# Nanobody mutations at a helical face of a response regulatory domain

The surface covered by the nanobody consists of an exposed, largely hydrophobic helix and the loops beside it, bordered by charged side chains. It belongs to a response regulatory domain-containing protein from Burkholderiaceae. All structures and binding effects are model predictions, and experiments could show otherwise.

Target sequence: MPRLEKQLQDQRVMVVEDDYLVALALSSLLEEAGASVVGPISRAQEAVTLIEEGKEHIDAAILDVDLNGEKSYAVADALASRRIRFVFATGYGADAVAQPYRHYPRCQKPFDHQALFRALMAQGN

Starting nanobody: QLQLVESGGGLVQAGGSMRLSCAASRNVRSWLLGWHRQAPGKQRELVAKIFLGNINYADSVKGRFTISRDNTKNTVYLQMNSLKVEDTAVYYCAAFDLLESDSYWGQGTQVTVSS

Modelled complex:
Amino acid sequence: MPRLEKQLQDQRVMVVEDDYLVALALSSLLEEAGASVVGPISRAQEAVTLIEEGKEHIDAAILDVDLNGEKSYAVADALASRRIRFVFATGYGADAVAQPYRHYPRCQKPFDHQALFRALMAQGN
Amino acid sequence: QLQLVESGGGLVQAGGSMRLSCAASRNVRSWLLGWHRQAPGKQRELVAKIFLGNINYADSVKGRFTISRDNTKNTVYLQMNSLKVEDTAVYYCAAFDLLESDSYWGQGTQVTVSS
């Protein structure tokens, strides 16, 4: 299997995901693309605290829409307030993202590796 | 659905070797496959994985452990050499289906390393 290009070289990417193996797979994909992973973090409050403290440099984030049965919108709000770009990572098919949050990028796991990387590197969040 | 069944654990003296096997109930050729372990009172940690054609090991086991697979038997192996007391743990096989975003765990097999 060919190696991923280093499209995310030296980027520090936060991963917010409550499923251990999904978080491991995302982290592994990001590392193969040259990124360093912040986290993975499984709980929304922990992610919000880390973002608001500002002690970790974060270039971008991947944010699961659902964390432990709750929507991750508080994390999205914290990221946006710090002007940290992010993408919602969703399961297959349609995603029930609430209207105020539908303007944020979304990527379907994991068939859209290039789309995910492109969304993470996009400017203008 | 997928079933994962670990085998090969047991008691071994420090410096010894042991091989763990994980039989999958169906083809897992393109999946993230790995071995994890959990010592008493500790969090589960990655030991070794195969993902996107790459193999990775935890620093604590590099050079001592080898992950491998036999696709004809849908089986993943962990060869453990130069075992240390700190390798004592329950070892879990795990598989992640990238296509469906589905996670699967085996029931675990105990490895006990005595000094």

Target residues are labelled as such, and all others are the nanobody's. Each mutant is built on and compared with the running best, initially the starting nanobody. Mutations carry forward only where stated.

## The central helix and its acidic end

N54T+F96A strongly outperforms the starting nanobody in silico. The starting design cannot be placed reliably, whereas the mutant hydrogen-bonds to target E32 through T54 in CDR2 and rests A96, in CDR3, against target L21. Removing the phenyl ring may let the loop approach the helix, although neither mutation is tested alone. Both enter the running best.

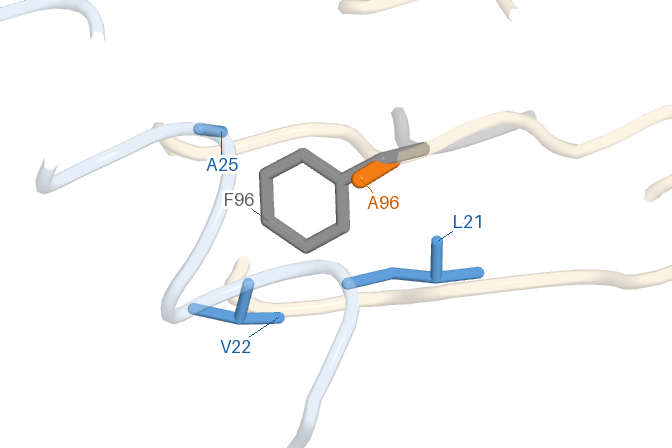
F96A is shown with the old side chain gray, the new one orange, and target L21, V22 and A25 blue. Dashes in these pictures mark polar contacts in a single prediction; the text counts only contacts that most of the models share.

F51M+T54N+E100F is predicted to be neutral. In CDR2, M51 keeps target A25 and S28 but loses target L29, while N54 still hydrogen-bonds to target E32, now through backbone. In CDR3, F100 meets target P110 as glutamate did. Threonine therefore appears dispensable at 54.

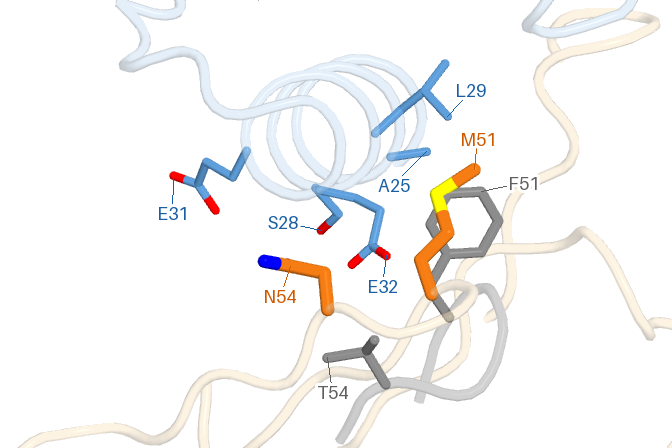
F51M+T54N is shown with target A25, S28, L29 and E32.

L32G+Y104L is predicted to be strongly deleterious. L32 in CDR1 covers target L24 and A25, but glycine makes no lasting contact. CDR3 position 104 only grazes target L21 with either side chain, so lost hydrophobic packing at 32 is the likelier cause.

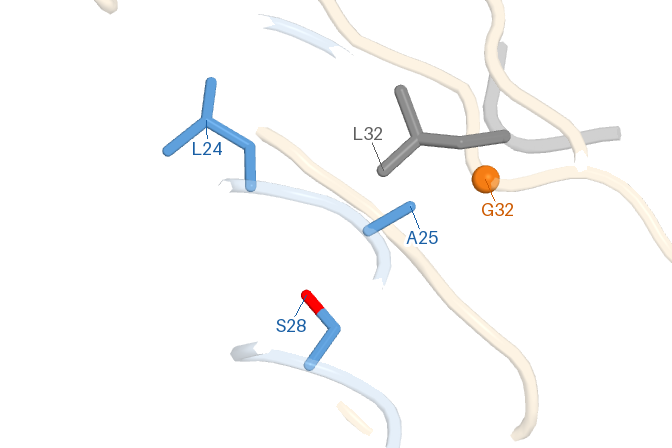
L32G is shown with target L24, A25 and S28.

## The helix start and neighbouring loops

T54N+A96Y+D102V underperforms severely in silico. No reliable binding mode remains. N54 was tolerated earlier and D102 in CDR3 only brushes target V22, which suggests that tyrosine, like the original phenylalanine, is too large where A96 meets target L21.

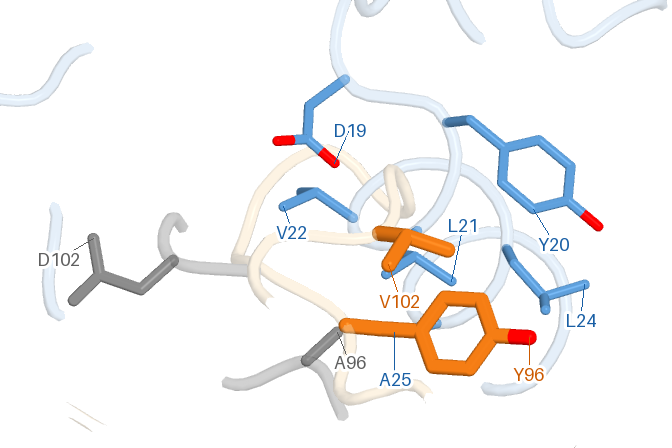
A96Y+D102V is overlaid on the earlier pose, near target L21, V22 and A25.

L99A+S103G, both in CDR3, is neutral in silico. Position 99 trades packing against target F111 for target P110. G103 gives up serine's contact with target L21 but hydrogen-bonds to target D19 through backbone, which may substitute for the hydroxyl.

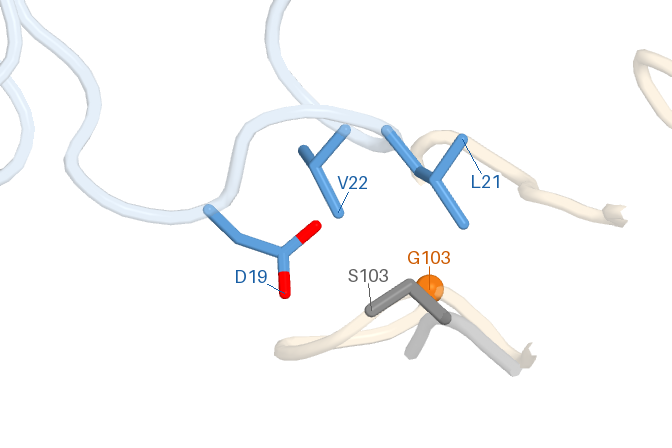
S103G is shown with target D19, L21 and V22.

K49V+S101Q+S103Q is predicted to be strongly deleterious. The mutant has no dependable placement. In the running best, K49 in CDR2 hydrogen-bonds to target S28, while S101 and S103 in CDR3 bond to target K109 and D19, respectively. Valine lacks a polar group, and glutamine may be too long for the serine sites.

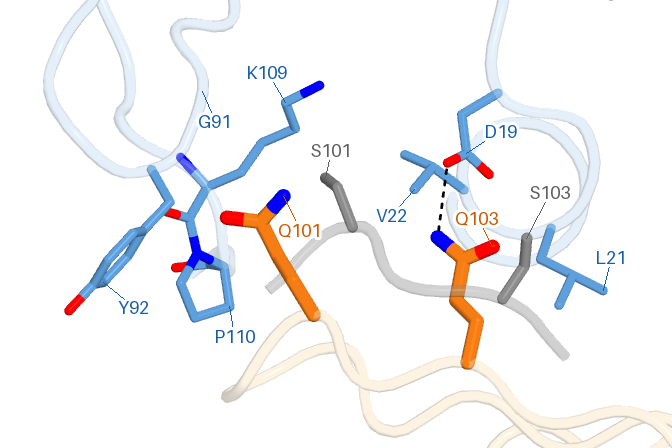
S101Q+S103Q is shown with target D19, L21, V22 and K109.

L32Y+K49W+S101T underperforms by a wide margin in silico. Y32 still covers target L24 and A25, but W49 loses lysine's packing against target L24 and merely skims target S28. T101 stays against target V22 and K109 without serine's hydrogen bond. The lost polar interactions plausibly contribute.

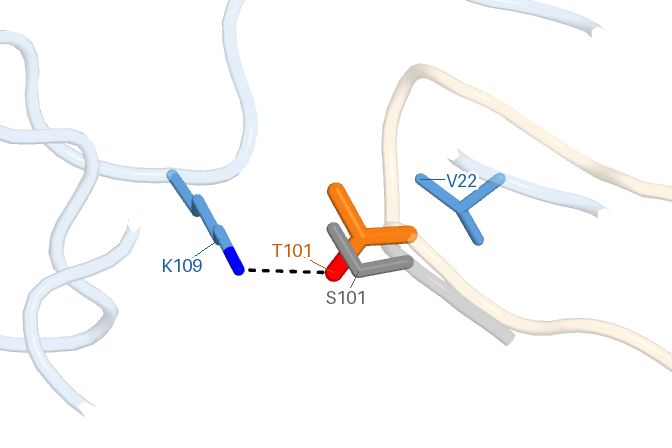
S101T is shown with target V22 and K109.

## Between the helix and the loop around target F111

R29E+L98Y+L99A is predicted to be beneficial. In CDR3, Y98 retains leucine's contacts with target A25, L26 and L29, and its longer side chain reaches target H113. A99 replaces packing against target F111 with a hydrogen bond between the backbones. CDR1 position 29 has no persistent contact before or after. L99A appeared earlier in a neutral mutant, so tyrosine may matter, alone or with alanine. All three mutations join the running best.

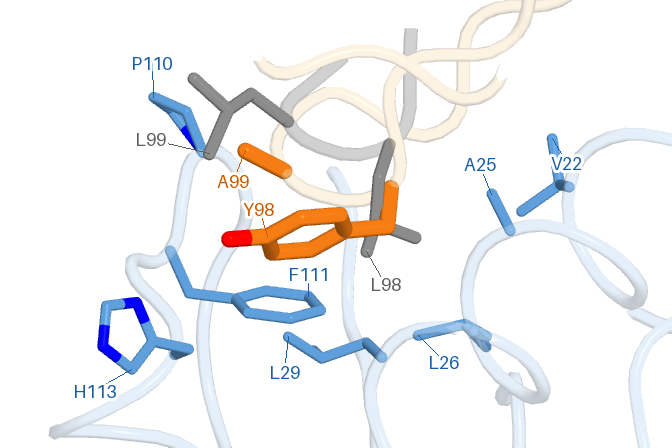
L98Y+L99A is shown with target A25, L26, L29, F111 and H113.

The CDR3 mutant D97N+S101G+D102E is predicted to be neutral. Position 97 remains without a steady partner, and 102 still only brushes target V22. G101 loses serine's packing and its hydrogen bond to target K109, suggesting that this bond is not essential.

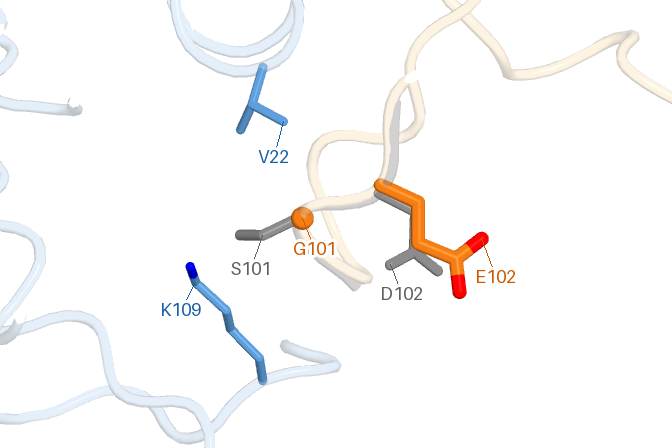
S101G+D102E is shown with target V22 and K109.

## The exposed face of the helix

E29L+L32N+F51I underperforms markedly in silico. Position 29 still makes no stable contact. Polar N32 keeps target A25 but loses target L24, and I51 keeps target S28 without the phenyl ring's reach to target L29 and E32. Thinner coverage of the helix is a likely explanation.

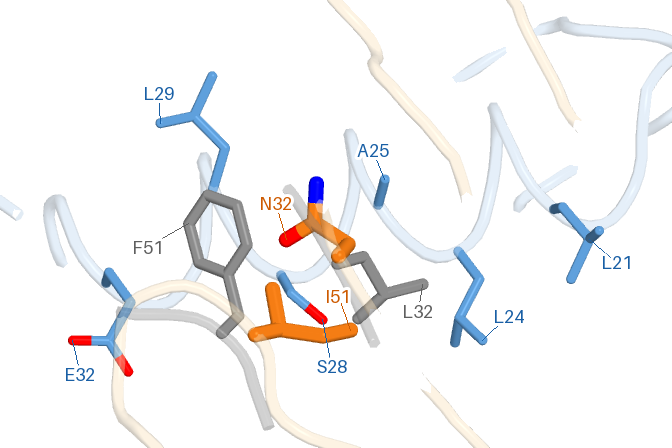
L32N+F51I is shown with target L24, A25, S28, L29 and E32.

T54S+A96V is predicted to be deleterious. S54 preserves the hydrogen bond to target E32. V96 extends from target L21 to target V22 and A25, but Y98 loses target A25 and L26. The branched side chain may gain its contacts at the tyrosine's expense.

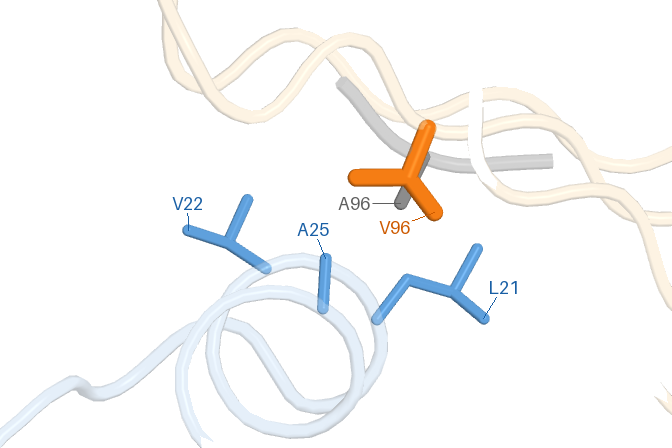
A96V is shown with target L21, V22 and A25.

F51T+A94W+D102W underperforms in silico. T51 hydrogen-bonds to target E32 but leaves target S28 and L29. In CDR3, W94 adds target L24 to alanine's contact with target L21, W102 remains peripheral, and Y98 loses target H113. The added bulk apparently fails to repay the lost packing.

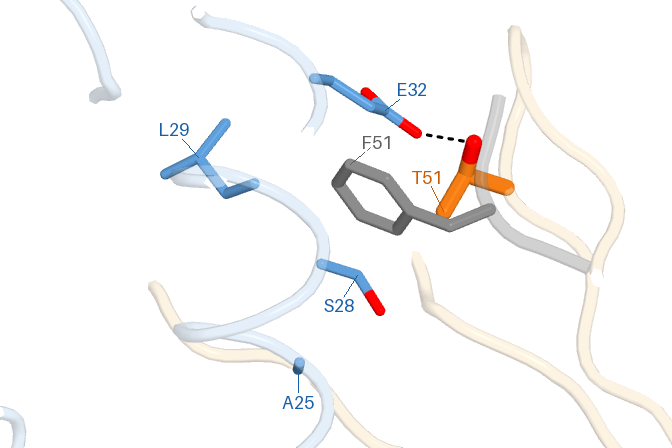
F51T is shown with target S28, L29 and E32.

F51H+L52I+A96S is predicted to be deleterious. H51 shifts from target L29 and E32 toward target A25 and hydrogen-bonds to target S28, while K49 loses that bond. Neighbouring I52 adds target L29, and S96 bonds to the backbone of target L21 and V22. These gains may not offset the cost of burying polar groups.

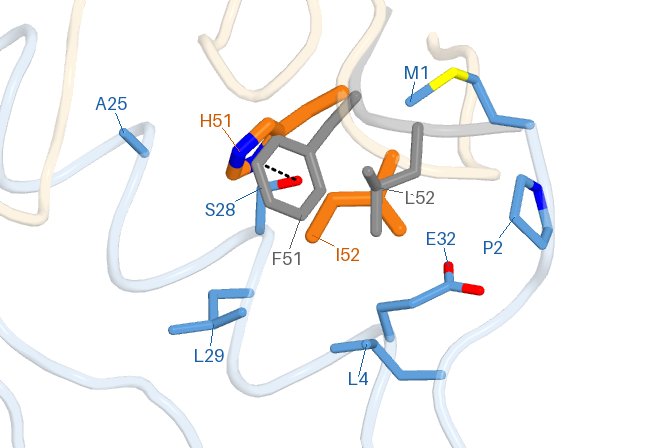
F51H+L52I is shown with target L4, A25, S28, L29 and E32.

## The CDR3 edge and adjoining helix

A99E+S103Y is strongly deleterious in silico. The complex can no longer be modelled with confidence. Tyrosine may crowd the site where S103 meets target D19 and L21, and glutamate brings a charge to where A99 pairs with the backbone of hydrophobic target F111.

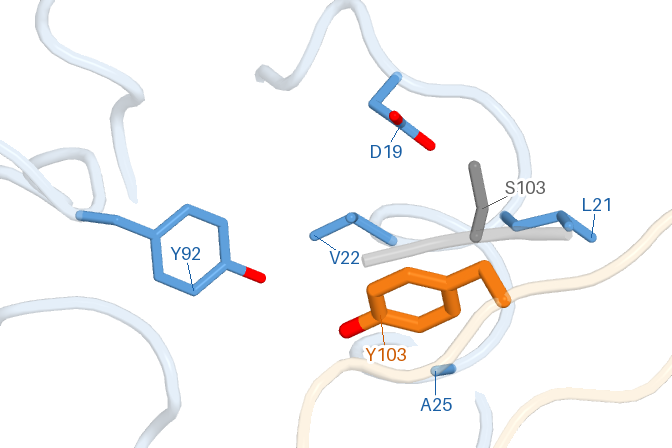
S103Y is shown with target D19, L21 and V22.

E29I+L32R+S103Y also underperforms severely in silico. No trustworthy pose emerges. E29 has no steady contact to lose, so the likelier causes are charged arginine replacing leucine over target L24 and A25, and a bulky ring replacing serine beside target D19.

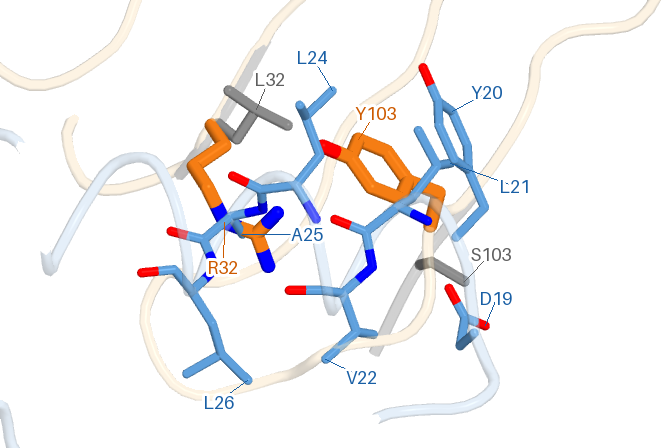
L32R+S103Y is overlaid on the earlier pose, near target D19, L21, L24 and A25.

K49I+Y98F+A99L is predicted to be strongly deleterious. The nanobody shifts on the target. I49 keeps target L24 but cannot hydrogen-bond to target S28. F98 exchanges target A25, L29 and H113 for target V22 and F111, and the backbone bond at 99 moves from target F111 to target G91. Since an earlier running best carried L99, the lost amine at 49 or hydroxyl at 98 seems more suspect.

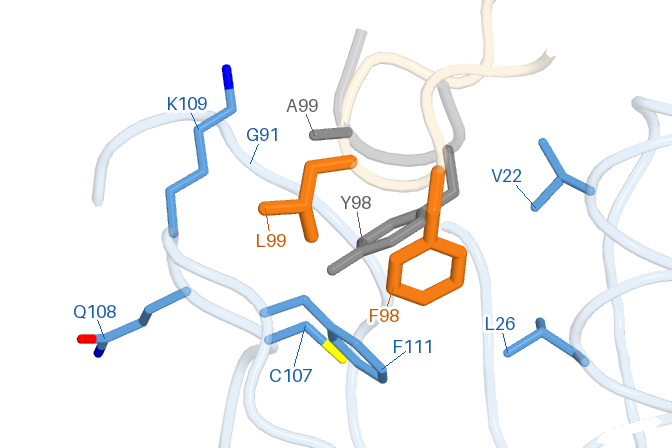
Y98F+A99L is shown with the old binder overlaid on the new pose, near target V22, L26, G91 and F111.

F51L+S101D underperforms in silico. L51 retains target S28 and L29 but loses target E32. D101 turns serine's hydrogen bond to target K109 into a salt bridge, yet lies close to target E17 and D64. Repulsion from these acidic residues may outweigh the new pairing.

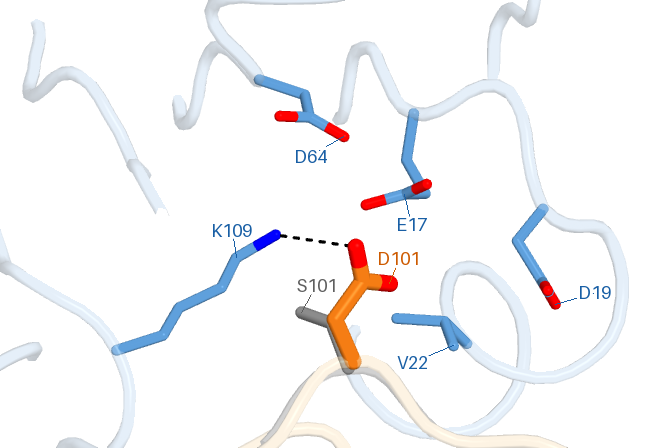
S101D is shown with target E17, V22, D64 and K109.

L32N+F51L+A99I is predicted to be deleterious. N32 trades packing against target L24 for a hydrogen bond to target S28, and L51 again loses target E32. I99 keeps the backbone bond and adds packing against target P110 and F111, apparently too little to offset the reduced helix coverage.

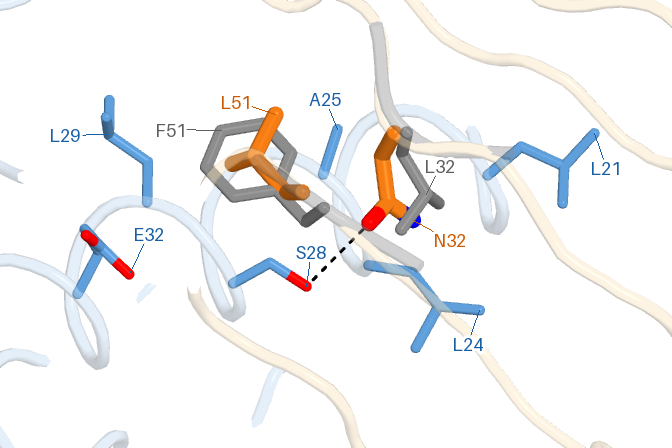
L32N+F51L is shown with target L24, A25, S28, L29 and E32.

## The whole interface

The best design overall carries R29E+N54T+F96A+L98Y+L99A. It strongly outperforms the start in silico, and its interface is modelled with confidence.

Final nanobody: QLQLVESGGGLVQAGGSMRLSCAASRNVESWLLGWHRQAPGKQRELVAKIFLGTINYADSVKGRFTISRDNTKNTVYLQMNSLKVEDTAVYYCAAADYAESDSYWGQGTQVTVSS

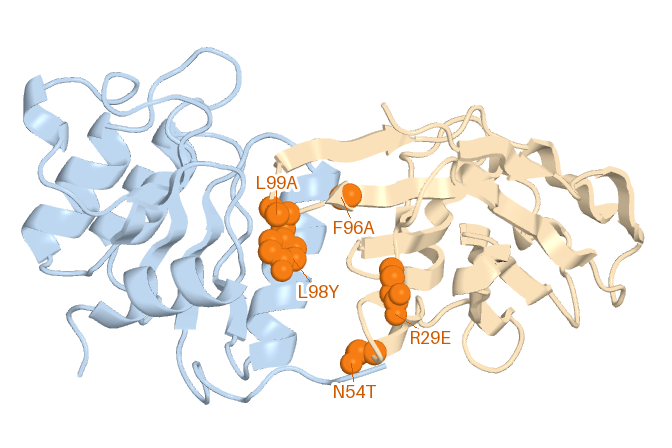
The final complex is shown with the target pale blue, the nanobody pale orange, and side chains that differ from the start as orange spheres.

The predictions favor hydrophobic cover along the helix: L32 over target L24 and A25, F51 over target S28, L29 and E32, and Y98 spanning from the helix to target H113. Small alanines at 94 and 96 suit target L21, while the unmutated framework residues H36 and W105 meet target Y20. Favored polar links join K49 to target S28, position 54 to target E32, the backbone at 99 to target F111, and a small residue at 103 to target D19. Positions 97, 100 and 102 appear more permissive.

The predictions disfavor bulk at 96 or 103, glycine or polar residues at 32, hydrophobic replacements for K49, and an acid at 101 near target E17 and D64. Of the replacements for F51, only methionine appears in a neutral mutant. Because every mutant combines mutations, these preferences remain inferences.